Target, hydroxyacid-oxoacid transhydrogenase: MACSTVRYGPGVTKEIGQDLEAMGAKRVLIMTDKTLAQMSPVGVVVNSLTIYNVNFSVFDDVRIEPTDVSGRGICYGHMQGGHLYASDPEADFLDYVNPPIGKGKPVTAKLSPLIAVPTTAGTGSETTGVAIFDYEPLKAKTGIANRALRPTLGIIDPLHTLLMPERVAAYSGEPSAAPGIPKAQTPISDVWSIHALGVLAKYFKRSVYNADDVEARSKMHLASTFAGVGFGNAGVHLCHGMSYPIAGNVRNFLPSDYECDHPIIPHGLSVVMTAPAVFQFTASMCPERHIEAAKVLGKDVTNVKREDAGPVLADVLREFMHDMKVDNGLEALGYTTDDIPALVKGTLPQHRVTKLAPREQSEEDLAALLRIQ

Starting minibinder: GKARVTTLRVTFFFGGSRGRILIQDIRVRFDDDSKDTVFVVLISSNAYLRFRVQPLEDEEVDDDDN

Predicted structure:
């Protein structure tokens, strides 16, 4: 299992000045957005660097593409991608991009240090080495996946997550609820994914509905880190593949608590929306794993038959989604049956992800899954 | 003595000599003239960050006044 160095704990951000001093940092650039620049996470970092006499400057205008589906958990890899190309000025853009679109050139340079300080509980991007983007010339989603793109250090401080509004907390945590069942399993990825699921079962509701619940917010922030580690080796691949066109074809949906000037379907919402139907579809391939997931989510599975694995897990997930006030089906997101061909078409290019699901899918299978939701 | 102020242009891009795709272009000031590696601390919600990558169709002129 490969991941970045992580420091976890409430208030651990106060130690960043000591960490950077120990790394020999003489010049530090703090990068953030306009909203966060006025908030406590930046203040804590600045104070810590000041105490340890580390020279720094602040850039508060990190840009967010206004037409994009949120790429939660991938921004740290994009910064390391910038360091990569700076280290190899003769490279063509596609040299490092993943096959088959690019050449997948190995990274041999030592990249400049990046310290990640996430303020939301999401996909655990602070532990992964991936930069995903929309490649417009081919109208395809691709990226750069390399361990060299991992942040040097991830600072997981759950006090920063107390700033999340209710709906941000709800939709940021949803991807952790639907662990994937890939064709090839590894025990290590199962341990990390199962642990995150267990934490969600215990703390997700508290975390969403009680913004001042430090324990629950702390557990959920750590769970997102576990999900990120598990995601690199296993995951909810069909749900993720279907999430891209669901989020990308948005017309009118405006989630509560999000500050945006355009319609947006949060990534976590787009992933979880199909999860009940997907796990019913995949259950016949690995019923024991579906029953195990239901058990971890708190269902009494003592008398659950193998043939009922899918419906049982789907029902548990639907109950969780209901308790979290997750929008009820694709219709609630503004879709109709007329949209299904476009959603199927948008899923087909995600083959690198969808092929990892335990069960192969035809276009008719995808259409049926979308109709059920 | 007074601390020296250095202005640096920090450009993050994908691509090389045959073409560039700009990710981020910023100007920063440091109160020294060191050539030491810049350590980046990125504080992000992650919920709102995304990159779109398009090839540059027109030549961009870098204004390097450091």
């Amino acid at each position: 299992m490969a991941c970045s160095t992580v420091r976890y704990g409430p208030g651990v951000t106060k130690e960043i000045g000591q960490d950077l001093e120990a790394m020999g940092a003489k010049r530090v650039l703090i990068m953030t957005d306009k909203t966060l620049a006025q908030m406590s996470p930046v203040g804590v970092v600045v104070n810590s660097l000041t105490i340890y006499n580390v020279n720094f400057s602040v850039f508060d205008d990190v840009r967010i593409e206004p037409t994009d589906v949120s790429g939660r958990g991938i921004c740290y890899g994009h910064m390391q991608g910038g360091h990569l190309y700076a280290s190899d000025p003769e490279a063509d853009f596609l040299d490092y991009v993943n096959p088959p679109i690019g050449k997948g050139k190995p990274v041999t340079a030592k990249l400049s240090p990046l310290i990640a300080v996430p303020t939301t509980a999401g996909t655990g991007s602070e532990t992964t080495g991936v930069a995903i983007f929309d490649y417009e010339p081919l109208k395809a989603k691709t990226g750069i996946a390399n361990r060299a793109l991992r942040p040097t250090l991830g600072i997981i401080d759950p006090l920063h997550t107390l700033l999340m509004p209710e709906r941000v907390a709800a939709y940021s945590g949803e991807p952790s609820a639907a662990p994937g069942i890939p064709k090839a399993q590894t025990p290590i990825s199962d341990v990390w994914s199962i642990h995150a699921l267990g934490v969600l079962a215990k703390y997700f509701k508290r975390s969403v509905y009680n913004a001042d619940d430090v324990e629950a917010r702390s557990k959920m922030h750590l769970a997102s880190t576990f999900a990120g580690v598990g995601f690199g080796n296993a995951g909810v691949h069909l749900c993720h593949g279907m999430s891209y066109p669901i989020a990308g074809n948005v017309r009118n949906f405006l989630p509560s608590d999000y500050e945006c000037d355009h319609p947006i379907i949060p990534h976590g919402l787009s992933v979880v929306m199909t999860a009940p139907a997907v796990f019913q579809f995949t259950a016949s391939m690995c019923p024991e794993r579906h029953i195990e997931a239901a058990k971890v989510l708190g269902k009494d599975v003592t008398n659950v038959k193998r043939e009922d694995a899918g419906p049982v897990l789907a029902d548990v997930l639907r109950e969780f989604m209901h308790d979290m006030k997750v929008d009820n089906g694709l219709e609630a997101l503004g879709y109709t049956t007329d949209d299904i061909p476009a959603l199927v078409k948008g899923t087909l290019p995600q083959h690198r992800v969808t092929k990892l699901a335990p069960r192969e899918q035809s276009e008719e299978d995808l259409a049926a899954l979308l109709r059920i939701q | 003595g007074k601390a020296r102020v250095t202005t640096l242009r920090v450009t993050f891009f994908f691509g090389g000599s045959r073409g560039r795709i700009l990710i981020q272009d910023i100007r920063v000031r440091f109160d020294d003239d060191s050539k030491d590696t810049v350590f980046v601390v990125l504080i992000s919600s992650n919920a709102y960050l995304r990159f779109r990558v398009q090839p540059l169709e027109d030549e961009e002129v870098d204004d390097d006044d450091n």

None of these binders has been made or tested; all structures and binding outcomes are computed predictions.

## Variant 1: I21K/K35A/R50K

It would seem that I21K/K35A/R50K leaves predicted affinity for the target about where it was. In the binder's second strand, I21 rests against target F93, while a lysine there finds no lasting partner. Loop residue K35 makes no regular contact, but A35 meets target K26 and hydrogen-bonds through its backbone to target R27.

In the fourth strand, R50 gives up its contact with target V69, its salt bridge to D134 and its closeness to the like-charged K141, and K50 only grazes target M79. The binder also moves, so gains and losses may be cancelling. The starting design remains the current lead.

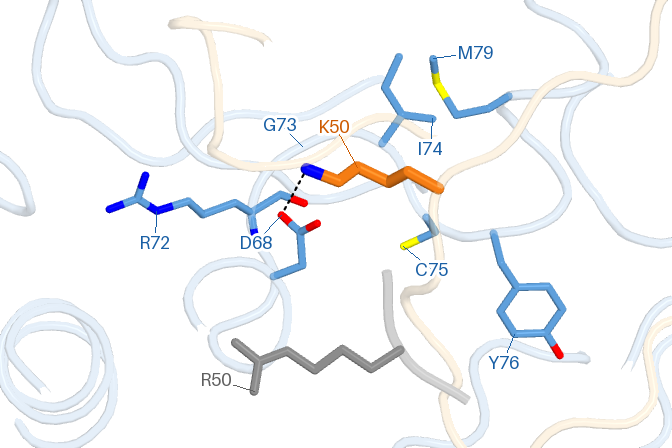
R50K, with the old binder laid onto the new pose, showing the old side chain in gray, the new one in orange, and target residues including D68, R72, C75 and M79 in blue. Throughout, dashed lines are the polar contacts of just the one model drawn; some don't hold up in repeat predictions, and the text doesn't count them.

## Variant 2: V40I/I43Q/V53Y

When it comes to V40I/I43Q/V53Y, predicted binding gets worse. In the current lead, third-strand V40 lies against target M31 and L114, and I43 sits among target P41, V42, V45 and V117. Fourth-strand V53 touches target F93 and F133.

The variant cannot be placed reliably on the target, so its contacts are unknown. A polar glutamine in the hydrophobic site of I43 is a plausible cost, though either of the bulkier replacements could also contribute. None is kept.

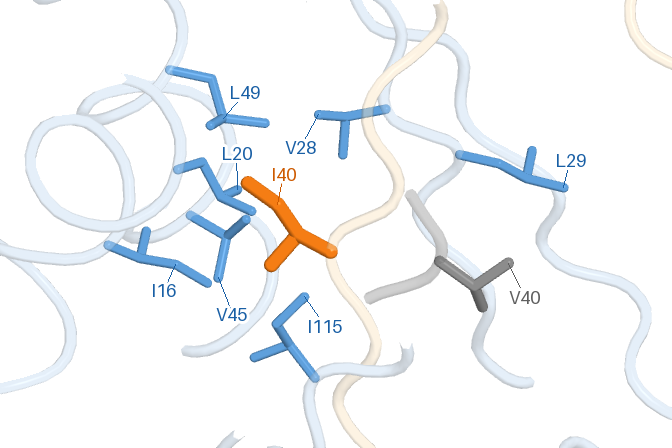
V40I, with the variant laid onto the earlier design's pose, and target residues including I16, L20, V28, L29 and I115.

## Variant 3: V53R

For the V53R variant, the interface is predicted to bind about as well as before. Binder V53 contacts target F93 and F133 and pairs its backbone with target D134 and E136, whereas the arginine keeps no consistent contact. The binder settles differently, bringing its T11 to target G82 and its F13 to target H78, which may offset the loss. The current lead keeps valine.

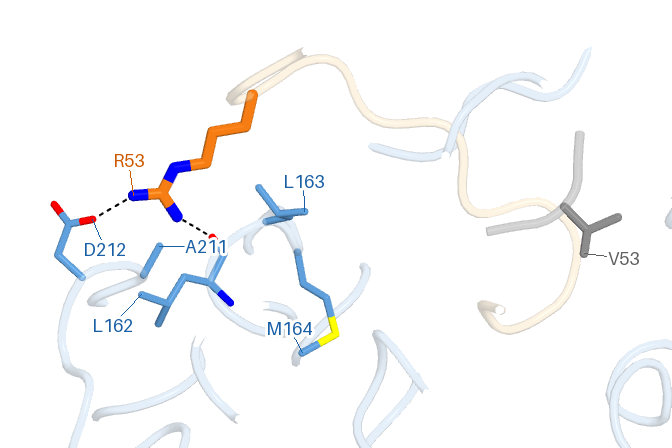
V53R, with the old binder laid onto the new pose, and target L162, L163, M164, A211 and D212.

## Variant 4: V41Y

Should V41Y be adopted, the target is expected to be held more weakly. V41, in the binder's third strand, fits against target I16 and I30 while its backbone pairs with target L29 and M31. No dependable bound arrangement emerges with tyrosine. The large ring probably overfills a space suited to valine and disturbs the strand pairing, and the replacement is dropped.

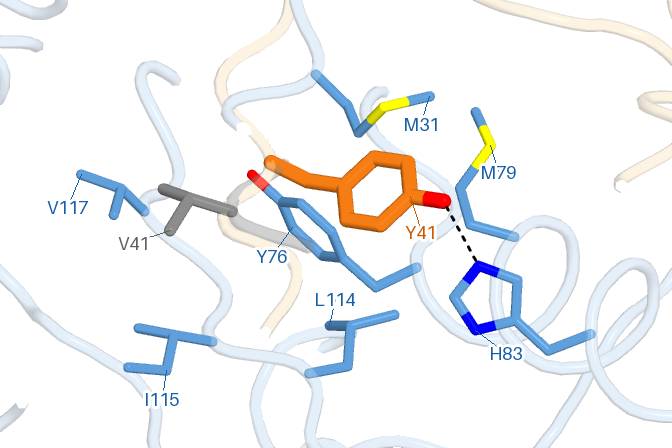
V41Y with target residues including M31, Y76, M79, L114 and V117.

## Variant 5: F13L

Once F13L is introduced, the design is predicted to bind neither much more tightly nor much more weakly. First-strand F13 only brushes target Y85, and leucine has no regular partner, so there seems to be little to lose in this arrangement. As the binder adjusts, its F14 leaves target Y85, its L22 reaches target E65 and its V41 reaches target I115. The current lead is unchanged.

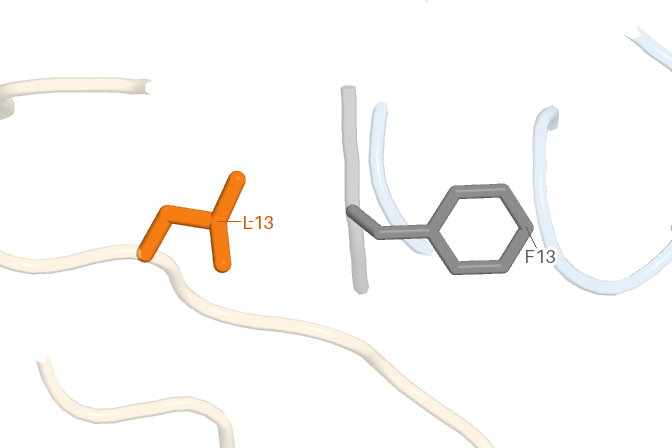
F13L, with the old binder laid onto the new pose and no target residue near enough to draw.

## Variant 6: R50K

It would seem that R50K alone leaves predicted affinity higher. The arginine touches target V69 and forms a salt bridge with target D134, but also lies near the positive target K141. In the repositioned binder, lysine makes only glancing contact with target S125, T128, V130 and A131.

Relief of charge repulsion may help, but the contacts do not clearly explain the gain, especially as binder F12, F14 and V53 each lose some packing. The same replacement brings no net benefit in variant 1, which suggests that its companions there offset it. R50K is carried forward in the current lead.

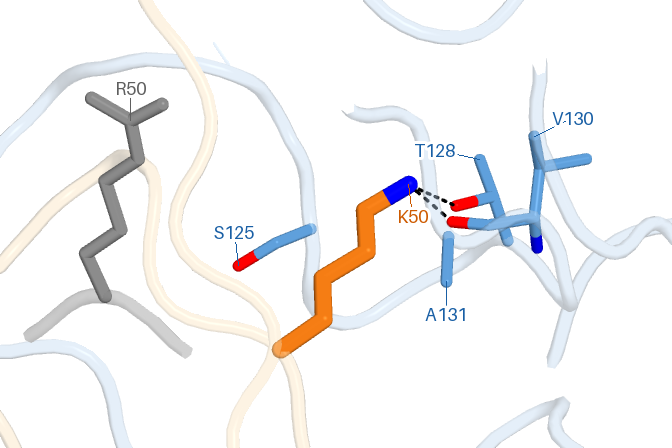
R50K, with the old binder laid onto the new pose, and target S125, T128, V130 and A131.

## Variant 7: V28L/L49Y/D58F

With V28L/L49Y/D58F, modelled binding gets worse. Second-strand V28 sits against target L29, whereas the longer leucine only skims target L29 and S57 as the binder moves. Fourth-strand D58 loses its salt bridge to target R27, and phenylalanine supplies nothing in its place.

Loop residue L49 has no stable partner in the current lead, while Y49 reaches target V62 and P66 and hydrogen-bonds to the backbone of target R63. These additions apparently fail to cover the losses, although no replacement is isolated. All three are set aside.

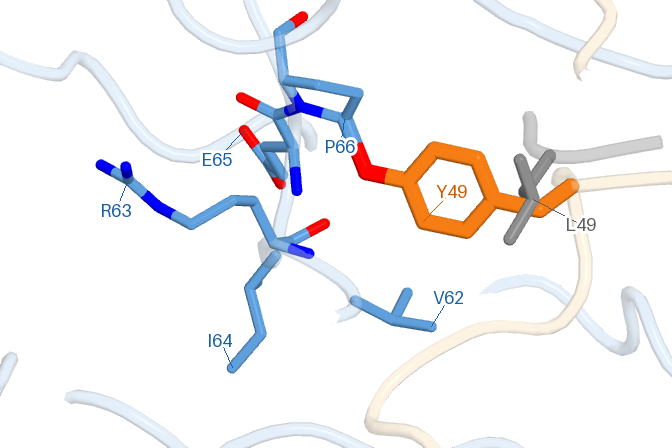
L49Y, with the old binder laid onto the new pose, and target V62, R63, I64, E65 and P66.

## Variant 8: L8F/D32T/R52A

For the L8F/D32T/R52A variant, the interface is predicted to bind far better. First-strand L8 hardly reaches target L29, and the larger phenylalanine rests against it. Loop residue D32 hydrogen-bonds to target N55, while threonine instead lies against target R27 and N55. Fourth-strand R52 has no lasting partner in the current lead, but alanine meets target L111.

The binder reseats itself, adding hydrogen bonds from its D31 backbone to target N55, its K35 backbone to target R27, and its K50 to the backbone of target T128. Better nonpolar contact with the target's leucines is a reasonable explanation, but the credit belongs to the set. All three enter the current lead.

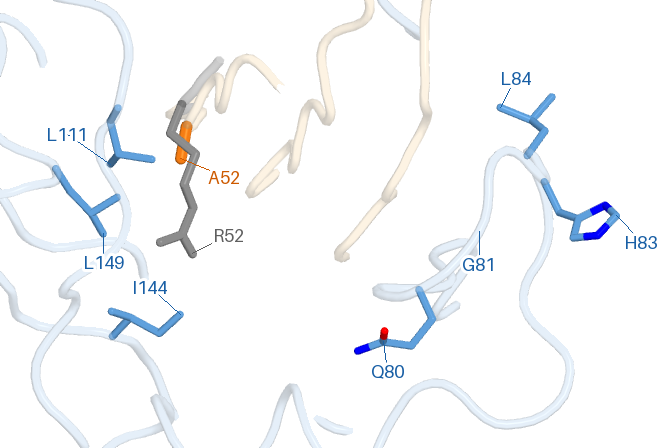
R52A with target residues including H83, L84, L111, I144 and L149.

## Variant 9: D25A

Should D25A be adopted, the target is predicted to be held about equally tightly. Second-strand D25 just grazes target G82, and alanine touches target L84. A methyl group suits a leucine neighbor, but the added contact is presumably too small to matter. The current lead retains D25.

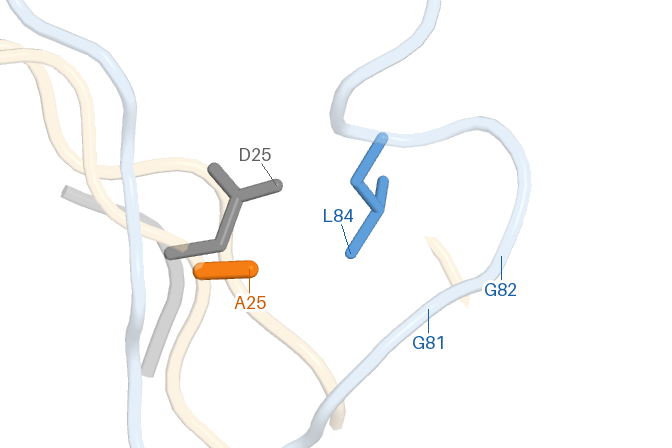
D25A with target G81, G82 and L84.

## Variant 10: S17F

Once S17F is introduced, the computed grip on the target stays much the same. Serine at this binder loop position has only marginal contact with target D134, and so does phenylalanine. The ring appears to find no hydrophobic surface to cover, and it is not carried forward.

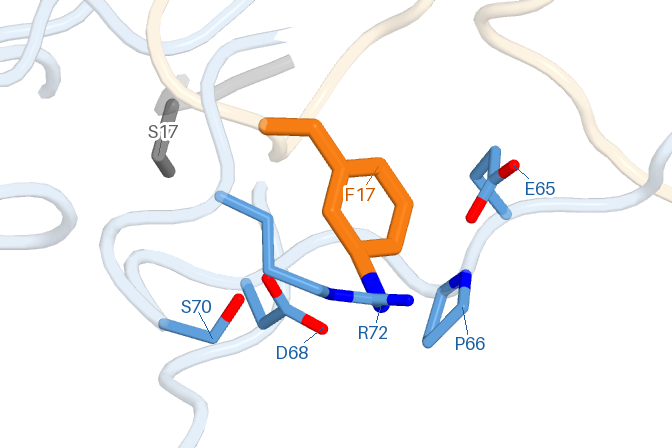
S17F, with the old binder laid onto the new pose, and target E65, P66, D68, S70 and R72.

## Variant 11: F30Y/F39M/D58F

It would seem that F30Y/F39M/D58F leaves predicted affinity far lower. Third-strand F39 nests among target L20, M23, A25, P113 and I115 and pairs its backbone with target R27 and L29. Methionine loses that packing, and its backbone pairs with target P113 and I115 instead, suggesting a displaced strand.

Second-strand F30 touches target R27 and S57, while Y30 touches target R27, N55 and F56 and hydrogen-bonds to the backbone of target V28. D58F trades the salt bridge with target R27 for simple contact. Losing the aromatic anchor at position 39 may be the largest cost, but the effects cannot be separated. The current lead stands.

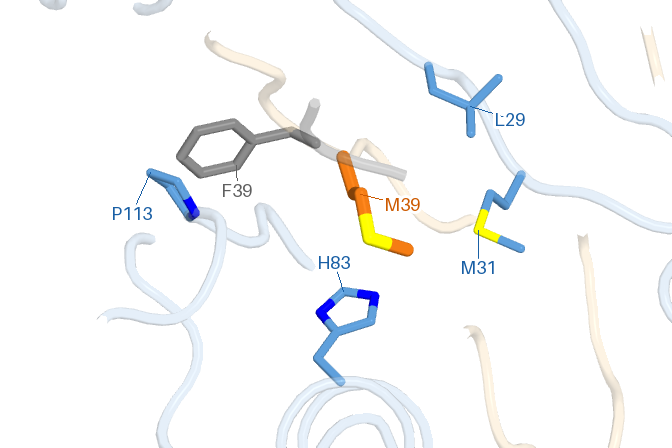
F39M, with the old binder laid onto the new pose, and target L29, M31, H83 and P113.

## Variant 12: F51I

When it comes to F51I, predicted binding gets better. Fourth-strand F51 contacts target M31 and L114, and isoleucine keeps only L114. Binder A52 also loses target L111.

The gains appear elsewhere: binder T11 meets target L84, S17 hydrogen-bonds to the backbone of target I265, and the G19 backbone bonds to target D134. A smaller, beta-branched side chain is well suited to a strand and may let the rest of the binder seat more comfortably. F51I joins the current lead.

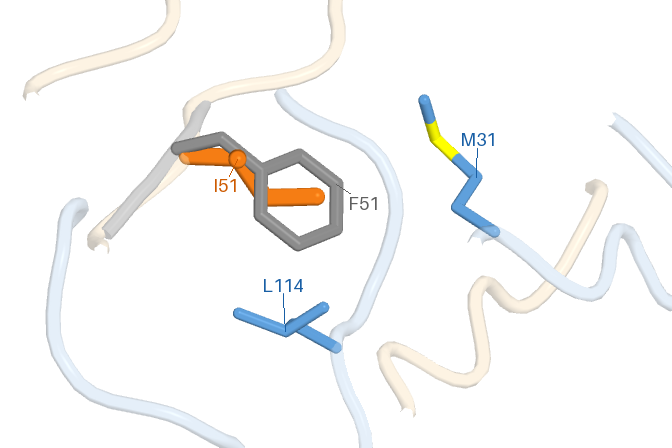
F51I with target M31 and L114.

## Variant 13: T11D/G19Y/F30K

For the T11D/G19Y/F30K variant, the interface is predicted to bind far worse. In the current lead, first-strand T11 touches target L84, loop residue G19 makes backbone hydrogen bonds with target D134, and F30 lies across target R27, L29 and S57. None of the new residues holds a contact, and the displaced binder also loses the contact of its F8 with target L29.

Each replacement has a possible cost. Aspartate is a poor partner for leucine, tyrosine may not fit where glycine does, and lysine puts positive charge near target R27. None is retained.

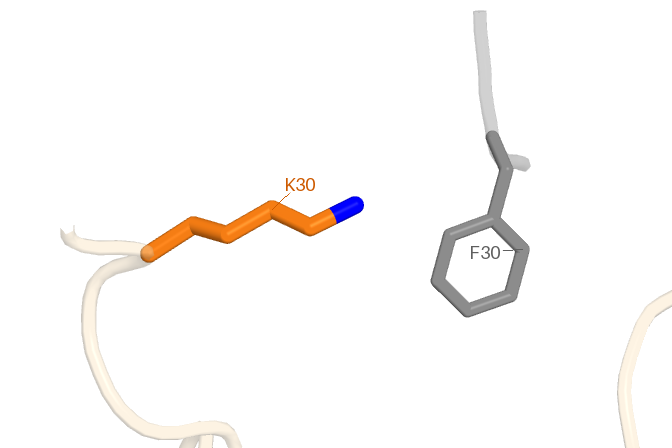
F30K, with the old binder laid onto the new pose and no target residue near enough to draw.

## Variant 14: F14W/D36E/L49Q

Should F14W/D36E/L49Q be adopted, the target is expected to be held about as tightly as before. All three positions lie in binder loops. F14 contacts target R63, I64 and P66; tryptophan loses I64 but adds a hydrogen bond to the R63 backbone. E36 reproduces the contacts of D36 with target K26 and R27, and Q49, like L49, stays at the fringe near target V62 and S125. Contacts gained and lost elsewhere seem to balance, and the current lead is kept.

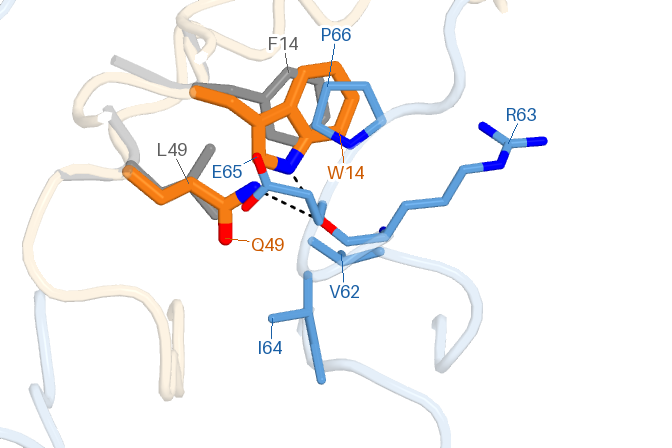
F14W and L49Q with target V62, R63, I64, E65 and P66.

## The best design and what the predictions favor

The best design is variant 12, which carries L8F/D32T/R50K/F51I/R52A and is predicted to bind far better than the start.

Its sequence: GKARVTTFRVTFFFGGSRGRILIQDIRVRFDTDSKDTVFVVLISSNAYLKIAVQPLEDEEVDDDDN

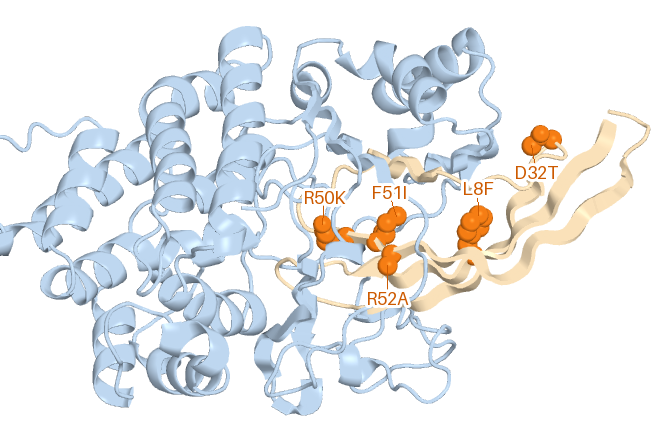
The whole final complex, with the target in pale blue, the binder in pale orange and the side chains that differ from the start as orange spheres.

The predictions favor a binder whose third strand, F39 to S44, pairs its backbone with target R27 to M31 on one side and target P113 to T119 on the other. The preferred side chains are hydrophobic and closely sized: an aromatic ring at 39, valine at 40 and 41, leucine at 42 and isoleucine at 43. Tyrosine at 41 is unfavorable on its own, while methionine at 39 and glutamine at 43 are suspect from combined replacements.

Around that strand, the models favor nonpolar cover for target L29 and M31 from binder F8, V10, F12, V28 and F30. In the fourth strand they prefer lysine to arginine at 50 and isoleucine to phenylalanine at 51. Binder F8, T32 and A52 are supported as a group.

It appears prudent to keep an acid at binder position 58 for target R27, to keep glycine at 19, and to avoid charge at 11 and 30, although none of these is examined alone. The replacements tried at binder loop positions 14, 17 and 36 leave predicted binding about the same, so these sites look more forgiving than the hydrophobic third strand, where added bulk or polarity is best avoided.